An antibody Fv against a bacterial META domain-containing protein

The surface covered by the binder lay across several strands of a bacterial META domain-containing protein and extended onto the neighbouring loops. It presented a mixture of hydrophobic side chains, charged groups and exposed backbone. The structures and binding effects described here, however plausible, were predictions and not measurements.

The target sequence was: MKKSLILLSVLAFFGCANTNNVEVAKEVKKLENKEYKISKIIVKDTNKEYSNSSNWSLIIEDNKLGMFVGCNRIFSAIKQENNNIYYENPASTKMMCPNQVMEVENAVASSLTSMQIIENGLENDKVKIIFE

The starting Fv was: VH: DVQLQESGPSLVKPSQTLSLTCSVTGDSGNGELWSWIRKFPGNRLEYMGYVTAGDFPRYNPSLKSRISITRDTSKNQYYLDLNSVTTEDTATYYCANYGFEYWGQGTLVTVSA VL: DIVLTQSPATLSVTPGNSVSLSCRASQSLDINLHWYQQKSHESPRLLIKYASIRLSGIPSRFSGSGSGTDFTLSINSVETEDFGMYFCQQQDLRSATFGGGTKLEIK

Predicted complex (target, then binder):
Amino acid sequence: MKKSLILLSVLAFFGCANTNNVEVAKEVKKLENKEYKISKIIVKDTNKEYSNSSNWSLIIEDNKLGMFVGCNRIFSAIKQENNNIYYENPASTKMMCPNQVMEVENAVASSLTSMQIIENGLENDKVKIIFE
Amino acid sequence: DVQLQESGPSLVKPSQTLSLTCSVTGDSGNGELWSWIRKFPGNRLEYMGYVTAGDFPRYNPSLKSRISITRDTSKNQYYLDLNSVTTEDTATYYCANYGFEYWGQGTLVTVSA
Amino acid sequence: DIVLTQSPATLSVTPGNSVSLSCRASQSLDINLHWYQQKSHESPRLLIKYASIRLSGIPSRFSGSGSGTDFTLSINSVETEDFGMYFCQQQDLRSATFGGGTKLEIK
Repeated sequence: MKKSLILLSVLAFFGCANTNNVEVAKEVKKLENKEYKISKIIVKDTNKEYSNSSNWSLIIEDNKLGMFVGCNRIFSAIKQENNNIYYENPASTKMMCPNQVMEVENAVASSLTSMQIIENGLENDKVKIIFE
Repeated sequence: DVQLQESGPSLVKPSQTLSLTCSVTGDSGNGELWSWIRKFPGNRLEYMGYVTAGDFPRYNPSLKSRISITRDTSKNQYYLDLNSVTTEDTATYYCANYGFEYWGQGTLVTVSA
Repeated sequence: DIVLTQSPATLSVTPGNSVSLSCRASQSLDINLHWYQQKSHESPRLLIKYASIRLSGIPSRFSGSGSGTDFTLSINSVETEDFGMYFCQQQDLRSATFGGGTKLEIK
């Protein structure tokens, strides 16, 4: 299993005390343009853990995200800033699926405002998505 | 109800580009994905790809270098271009929605010199 | 890629008898497997979604079962209108895969 994560950008501060044109870069986490396989999703409200039993994944291509967690295709334009992903007008296809499939998708869909990029996934106050 | 109709040439010469149109009528649920599927002689079905509402296509990896799927939202039409065809691309071509509940009637395309 | 293997390739049956068609996946799909019928000169028709959910208008003699890697489509008391091709299918974010099909034909 490979994590595809973390652009580290470090700018060395070099110079005198009054130099305003040098920034000390923080570690910047960004997702790469690739498909991330999802191993599990934790729903924080219920503390339930859902393990991938089908072909769950998330794709980043430029400023666009696609996601599949068992039923519908979820997609959104995104911005990646300050170790976060921000979702801009997320949308999905509108199939009705069995309850056991929909439980995971509904939890993810209700959390698409922003998520922090973490070492091996994405996380906010509602869900934690763990990559393979 | 949603209706899908494929249109385009029935005969294409080898090395040319096969270009087909899928016209969609009826209320499609505007978040839908529209896909292309083909059926070869011998009854094998192959999924070709789809395009998202954001004009972001996703293709079967086996076709990636040859295929383009696009759309014109003002006409409610979806397009398939398949480059550099050979006789092995002879098939009946279908468009369908994401859930594959709605299919066009299919159009037979023969690739022949 | 996920491979779906259907068996048998051809099934000859006398109307009134019951049959079972098999689909095996190369990796677990949970219940994300769907069944289609295609009669001669027609488009494919979705019969069963998510292994066991019959679509509205599909006769009750059709049923689906299974999960994981092994799935079955059953037809109780085959009728003459049931002859044709049957496909299983799965899909993920980028693509979909169809099985090779089972031809159901009159004996």

Binder residues are marked HC for the heavy chain or LC for the light chain, and unmarked residues belong to the target. Numbering runs sequentially along each chain and follows no antibody scheme. Each mutant was made from, and compared with, the running best, initially the starting Fv.

The first mutant carried glutamine in place of LC Asp30, and predicted binding after this swap was far weaker. The aspartate, in CDR-L1, had rested against Ser53 and formed a hydrogen bond with it. The mutant could not be placed reliably on the target, so its contacts offered no explanation, and the swap was dropped.

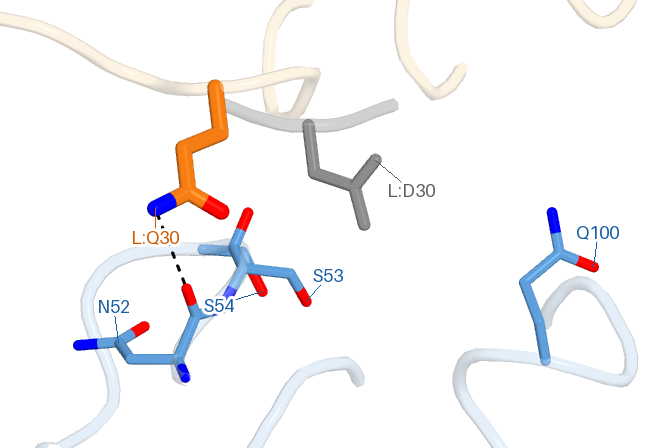
Glutamine in place of LC Asp30, with the old side chain gray, the new one orange, and target Asn52, Ser53, Ser54 and Gln100 blue. The close-ups each come from a single predicted structure, whose polar contacts are dashed; the description keeps to bonds found in a majority of the models.

With tryptophan in place of LC Asp30, computed affinity turned out higher. The indole gave up the hydrogen bond but still lay against Ser53, and it also reached the helical residues Gln100 and Val101. Elsewhere, HC Arg58 gained a salt bridge with Glu61, and LC Asn32 settled against Ser54. A broad ring probably suited this site because it could span loop and helix. This mutant became the running best.

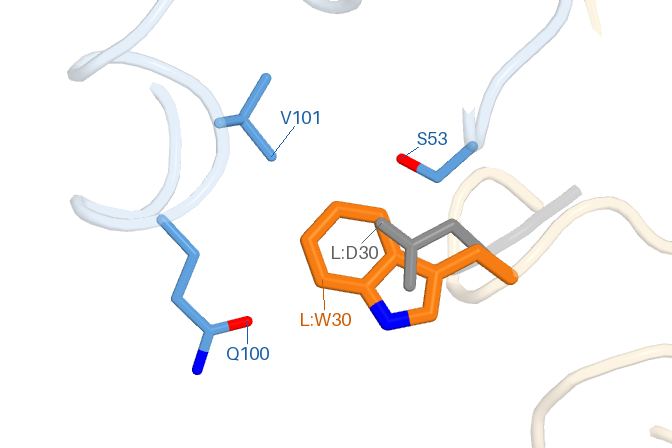
Tryptophan in place of LC Asp30, with target Ser53, Gln100 and Val101.

The binder was next altered by aspartate in place of HC Glu32 and histidine in place of HC Tyr98. Its modelled grip stayed about as it was. The glutamate had only grazed Phe75 and Thr93, and the aspartate made no lasting contact. In CDR-H3, histidine preserved the tyrosine's hydrogen bonds to Arg73 and the Cys71 backbone, along with most of its packing, and added a bond to Thr93. One polar ring apparently could stand in for another, but neither swap was retained.

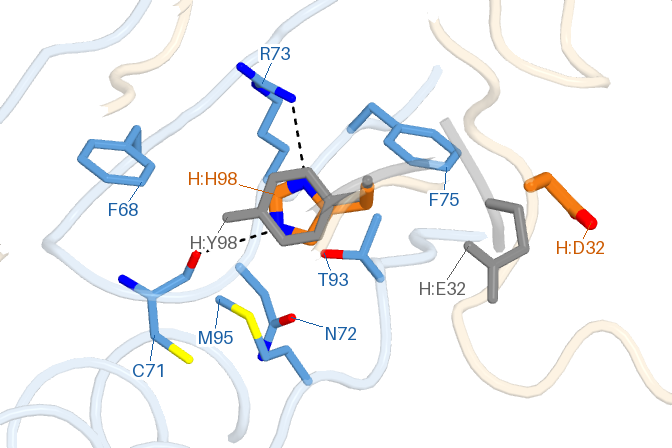
Histidine in place of HC Tyr98 and aspartate in place of HC Glu32, with target Cys71, Arg73, Phe75 and Thr93.

Another mutant combined lysine in place of HC Gly31 with leucine in place of LC Tyr50. Of the two designs, the running best was predicted to bind far better. The glycine had shared a backbone hydrogen bond with Thr93, while the CDR-L2 tyrosine had bonded to the Gly70 backbone and covered Met95, Cys97 and Pro98. Leucine lacks the hydroxyl for such a bond, but without a dependable structure neither swap could be singled out.

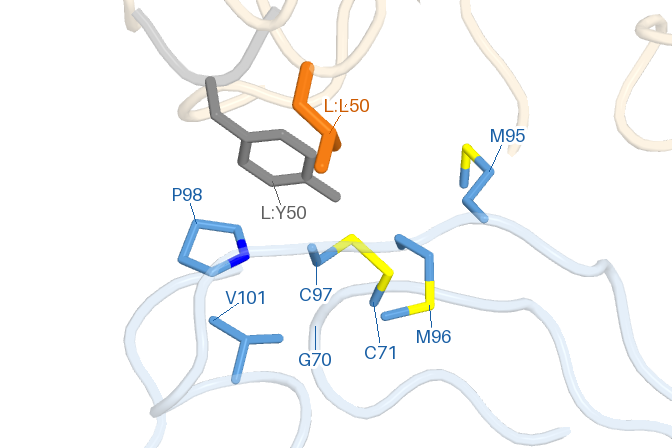
Leucine in place of LC Tyr50, with target Gly70, Met95, Cys97 and Pro98.

Tryptophan in place of HC Leu33 came with tyrosine in place of HC Phe56, asparagine in place of LC Leu93 and alanine in place of LC Arg94. It would seem that these left predicted affinity far lower. HC Leu33 had contacted Arg73 and Thr93, and HC Phe56 the strands around Lys64 and Phe75. In CDR-L3, LC Leu93 had occupied a hydrophobic patch including Leu58, Ile59 and Phe68, while LC Arg94 paired with Glu35. Removing both nonpolar bulk and a salt bridge was plausibly costly, although no trustworthy binding arrangement emerged to show this.

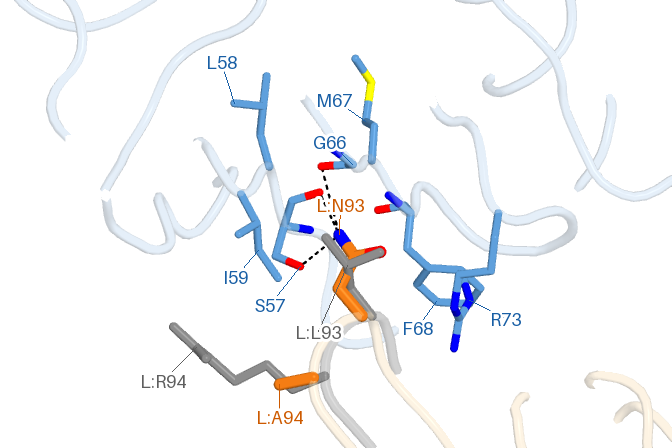
Asparagine in place of LC Leu93 and alanine in place of LC Arg94, with target Leu58, Ile59, Met67 and Phe68.

Glutamate in place of HC Phe56, together with valine in place of LC Tyr50, seemed to diminish computed affinity greatly. The swaps removed one aromatic ring from the Phe75 region and another from beside Pro98. Either loss could have mattered, since the mutant's position on the target remained uncertain. The running best was unchanged.

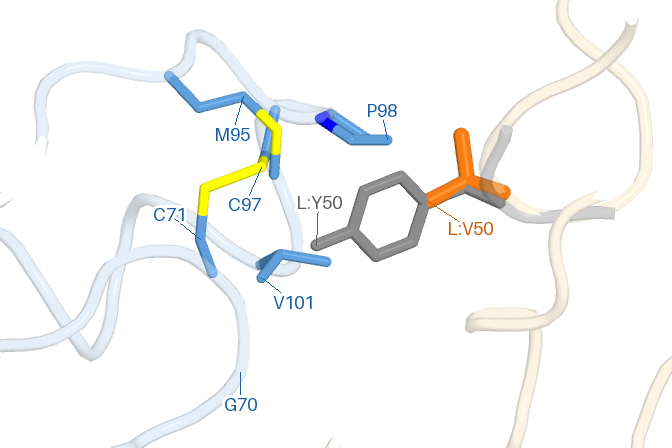
Valine in place of LC Tyr50, laid onto the earlier design's pose, with target Gly70, Met95, Cys97 and Pro98.

After the introduction of proline in place of LC Asp92 and tyrosine in place of LC Leu93, predicted binding was about the same. Proline kept the backbone hydrogen bond to Arg73 but lost contact with Asn55. Tyrosine left most of the leucine's patch, staying on Ile59 and bonding to Glu35, while HC Tyr98 lost its bond to Arg73. Gains may have offset losses, and the pair was not carried forward.

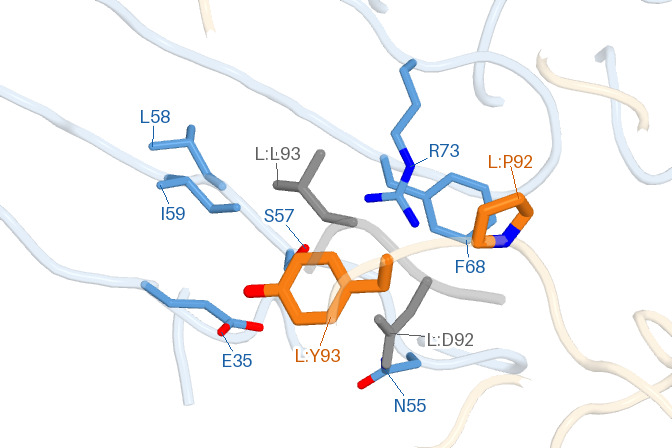
Tyrosine in place of LC Leu93 and proline in place of LC Asp92, with target Glu35, Asn55, Ile59 and Arg73.

With leucine in place of HC Gly54 and histidine in place of HC Tyr98, modelled affinity turned out higher. The CDR-H2 glycine had scarcely reached the target, whereas leucine lay against Phe75 and Ser76. Histidine kept the Cys71 backbone bond and contacts with Arg73, Thr93 and Met95. It made no hydrogen bond to Arg73, but HC Tyr47 now did, and HC Tyr50 packed against that arginine. Added nonpolar contact was a plausible source of the gain, though the leucine was never tested alone. Both swaps entered the running best.

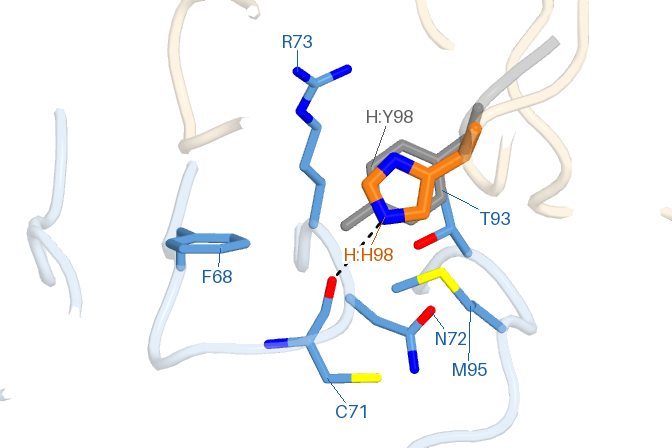
Histidine in place of HC Tyr98, with target Cys71, Arg73, Thr93 and Met95.

The binder then received arginine in place of HC Gly99 and tyrosine in place of LC Leu29. Its predicted grip was thereby loosened. Both original residues had been marginal to the interface, whereas arginine bonded to the Lys94 backbone and tyrosine to Asn55. However, HC His98 lost its hold on Cys71 and Met95, and HC Tyr47 its bond to Arg73. The new contacts seemingly displaced more valuable ones, and the mutant was set aside.

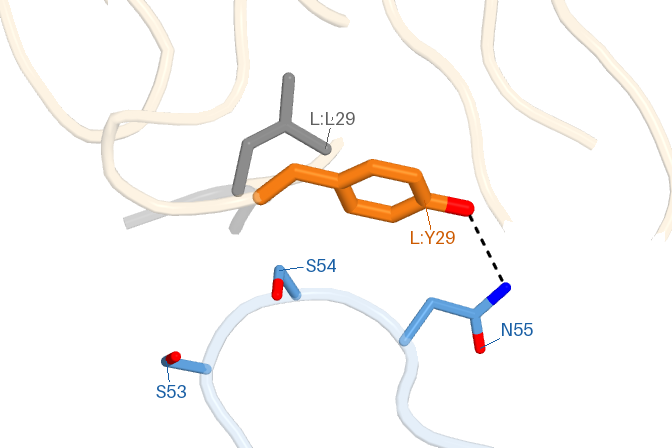
Tyrosine in place of LC Leu29, with target Ser53, Ser54 and Asn55.

The next mutant had aspartates in place of HC Gly29 and HC Gly31, methionine in place of LC Gln91 and asparagine in place of LC Asp92. Between it and the running best, the better predicted binder was the mutant. In CDR-H1, where the glycines had made little or no contact, HC Asp31 met Ala91 and formed a salt bridge with Lys94, which HC Asp29 only brushed. Methionine packed against Phe68, which the glutamine had merely skimmed. Asparagine kept the backbone bond to Arg73 but lost the aspartate's bond to Asn55 and its contact with Phe68. Charge pairing and nonpolar packing may both have contributed, and all four swaps were carried forward.

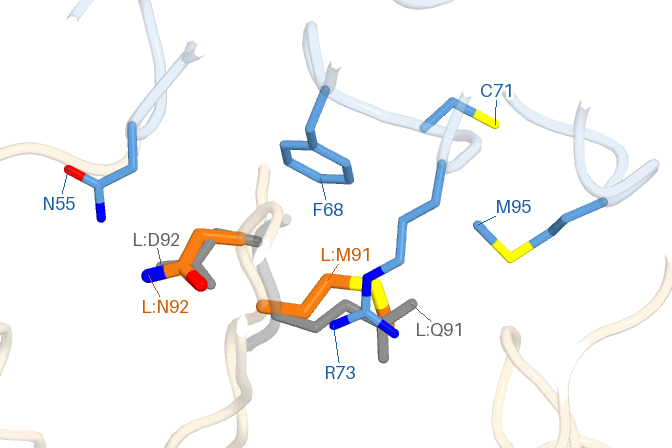
Asparagine in place of LC Asp92 and methionine in place of LC Gln91, with target Asn55, Phe68 and Arg73.

It would seem that tyrosines in place of LC Gln27 and LC Trp30 left expected affinity roughly where it was. LC Tyr27 turned a glancing contact with Asn55 into packing and a hydrogen bond. LC Tyr30 still covered Ser53 and Gln100 and gained a backbone bond with Ser53, but no longer reached Val101. These small changes may have cancelled, and neither swap was kept.

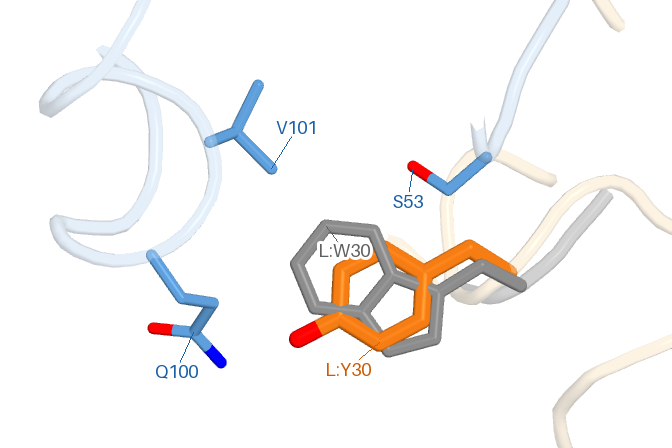
Tyrosine in place of LC Trp30, with target Ser53, Gln100 and Val101.

Glycine in place of HC Thr52, valine in place of HC Ala53, aspartate in place of HC Leu54 and glycine in place of LC Trp30 together seemed to diminish predicted affinity sharply. The three original HC residues had all lain against Phe75. Valine and aspartate still did, and the aspartate gained a backbone bond to Lys64, but HC Gly52 lost contact and the loop withdrew from Ser76. LC Gly30 offered only a backbone bond with Ser53. Thinner packing at both sites was the likely cause, and the mutant was discarded.

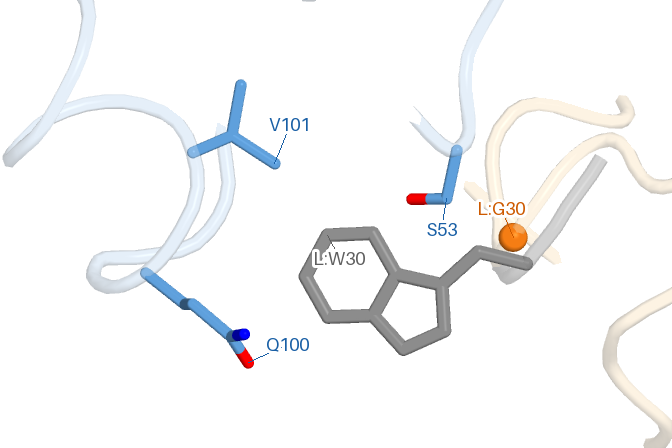
Glycine in place of LC Trp30 in the combined mutant, with target Ser53, Gln100 and Val101.

With glycine in place of LC Trp30 as the only swap, computed binding was weaker. A backbone bond with Ser53 again replaced the indole's packing, and LC Ile31 lost contact with Gln100. The tryptophan therefore stayed. Because this decline was smaller than the preceding one, the three CDR-H2 swaps had probably carried a collective cost of their own.

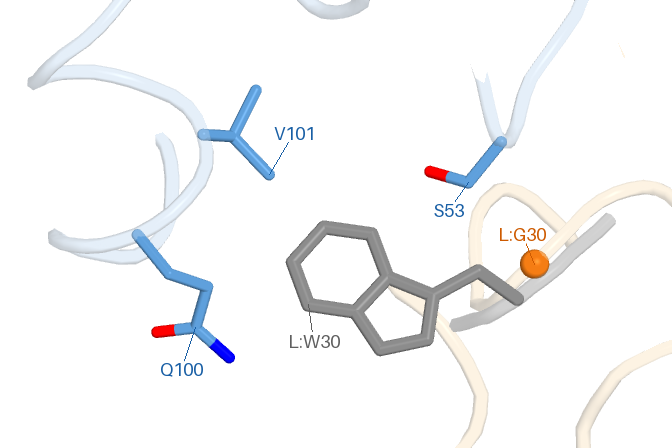
Glycine alone in place of LC Trp30, with target Ser53, Gln100 and Val101.

Asparagine in place of HC Ser35 was combined with serine in place of HC Tyr50, lysine in place of LC Leu29 and phenylalanine in place of LC Tyr50. Predicted affinity following these swaps turned out far lower. The asparagine and lysine, like their predecessors, hardly engaged the target. Serine lost the tyrosine's packing against Arg73, and HC Tyr47 lost its bond there too. Phenylalanine stayed on Cys97 and Pro98 but lost Val101 and, lacking a hydroxyl, the bond to Gly70. Replacing either tyrosine could have been responsible, and none of the swaps was kept.

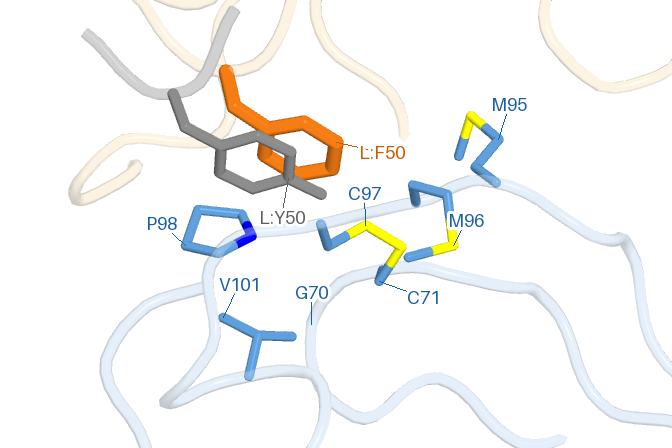
Phenylalanine in place of LC Tyr50, with target Gly70, Cys97, Pro98 and Val101.

The best design overall was the tenth mutant, which was predicted to bind far better than the starting Fv, with a confidently modelled interface. It had acquired HC Asp29, HC Asp31, HC Leu54, HC His98, LC Trp30, LC Met91 and LC Asn92.

Its sequence was: VH: DVQLQESGPSLVKPSQTLSLTCSVTGDSDNDELWSWIRKFPGNRLEYMGYVTALDFPRYNPSLKSRISITRDTSKNQYYLDLNSVTTEDTATYYCANHGFEYWGQGTLVTVSA VL: DIVLTQSPATLSVTPGNSVSLSCRASQSLWINLHWYQQKSHESPRLLIKYASIRLSGIPSRFSGSGSGTDFTLSINSVETEDFGMYFCQQMNLRSATFGGGTKLEIK

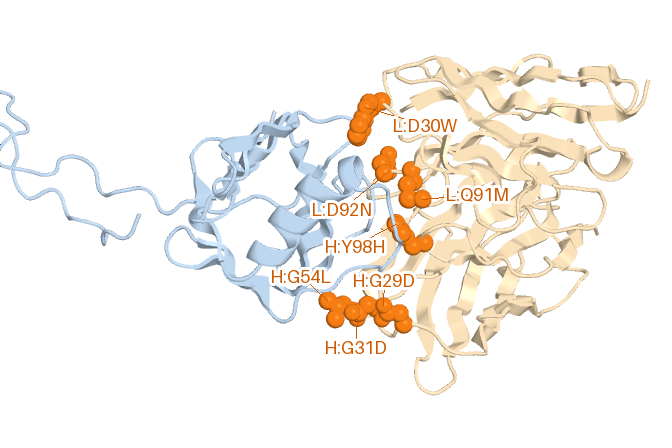
The whole final complex, with the target pale blue, the binder pale orange and the side chains that differ from the start as orange spheres.

Taken together, the predictions favored a large aromatic residue at LC 30, spanning Ser53, Gln100 and Val101, and this was the only preference established by single swaps. Combined swaps pointed to a nonpolar side chain at HC 54 against Phe75, an acidic one at HC 31 beside Lys94, and methionine at LC 91 against Phe68. The favored designs also kept a polar ring at HC 98 bonded to Cys71, tyrosine at LC 50 bonded to Gly70, and the tyrosines at HC 47 and HC 50 around Arg73. A bulky residue at LC 93 covered Ile59, beside the salt bridge from LC Arg94 to Glu35. The predictions disfavored glutamine or glycine at LC 30, every combination that replaced LC Tyr50, those that thinned CDR-H2 packing, and new contacts gained at the expense of those around HC 98.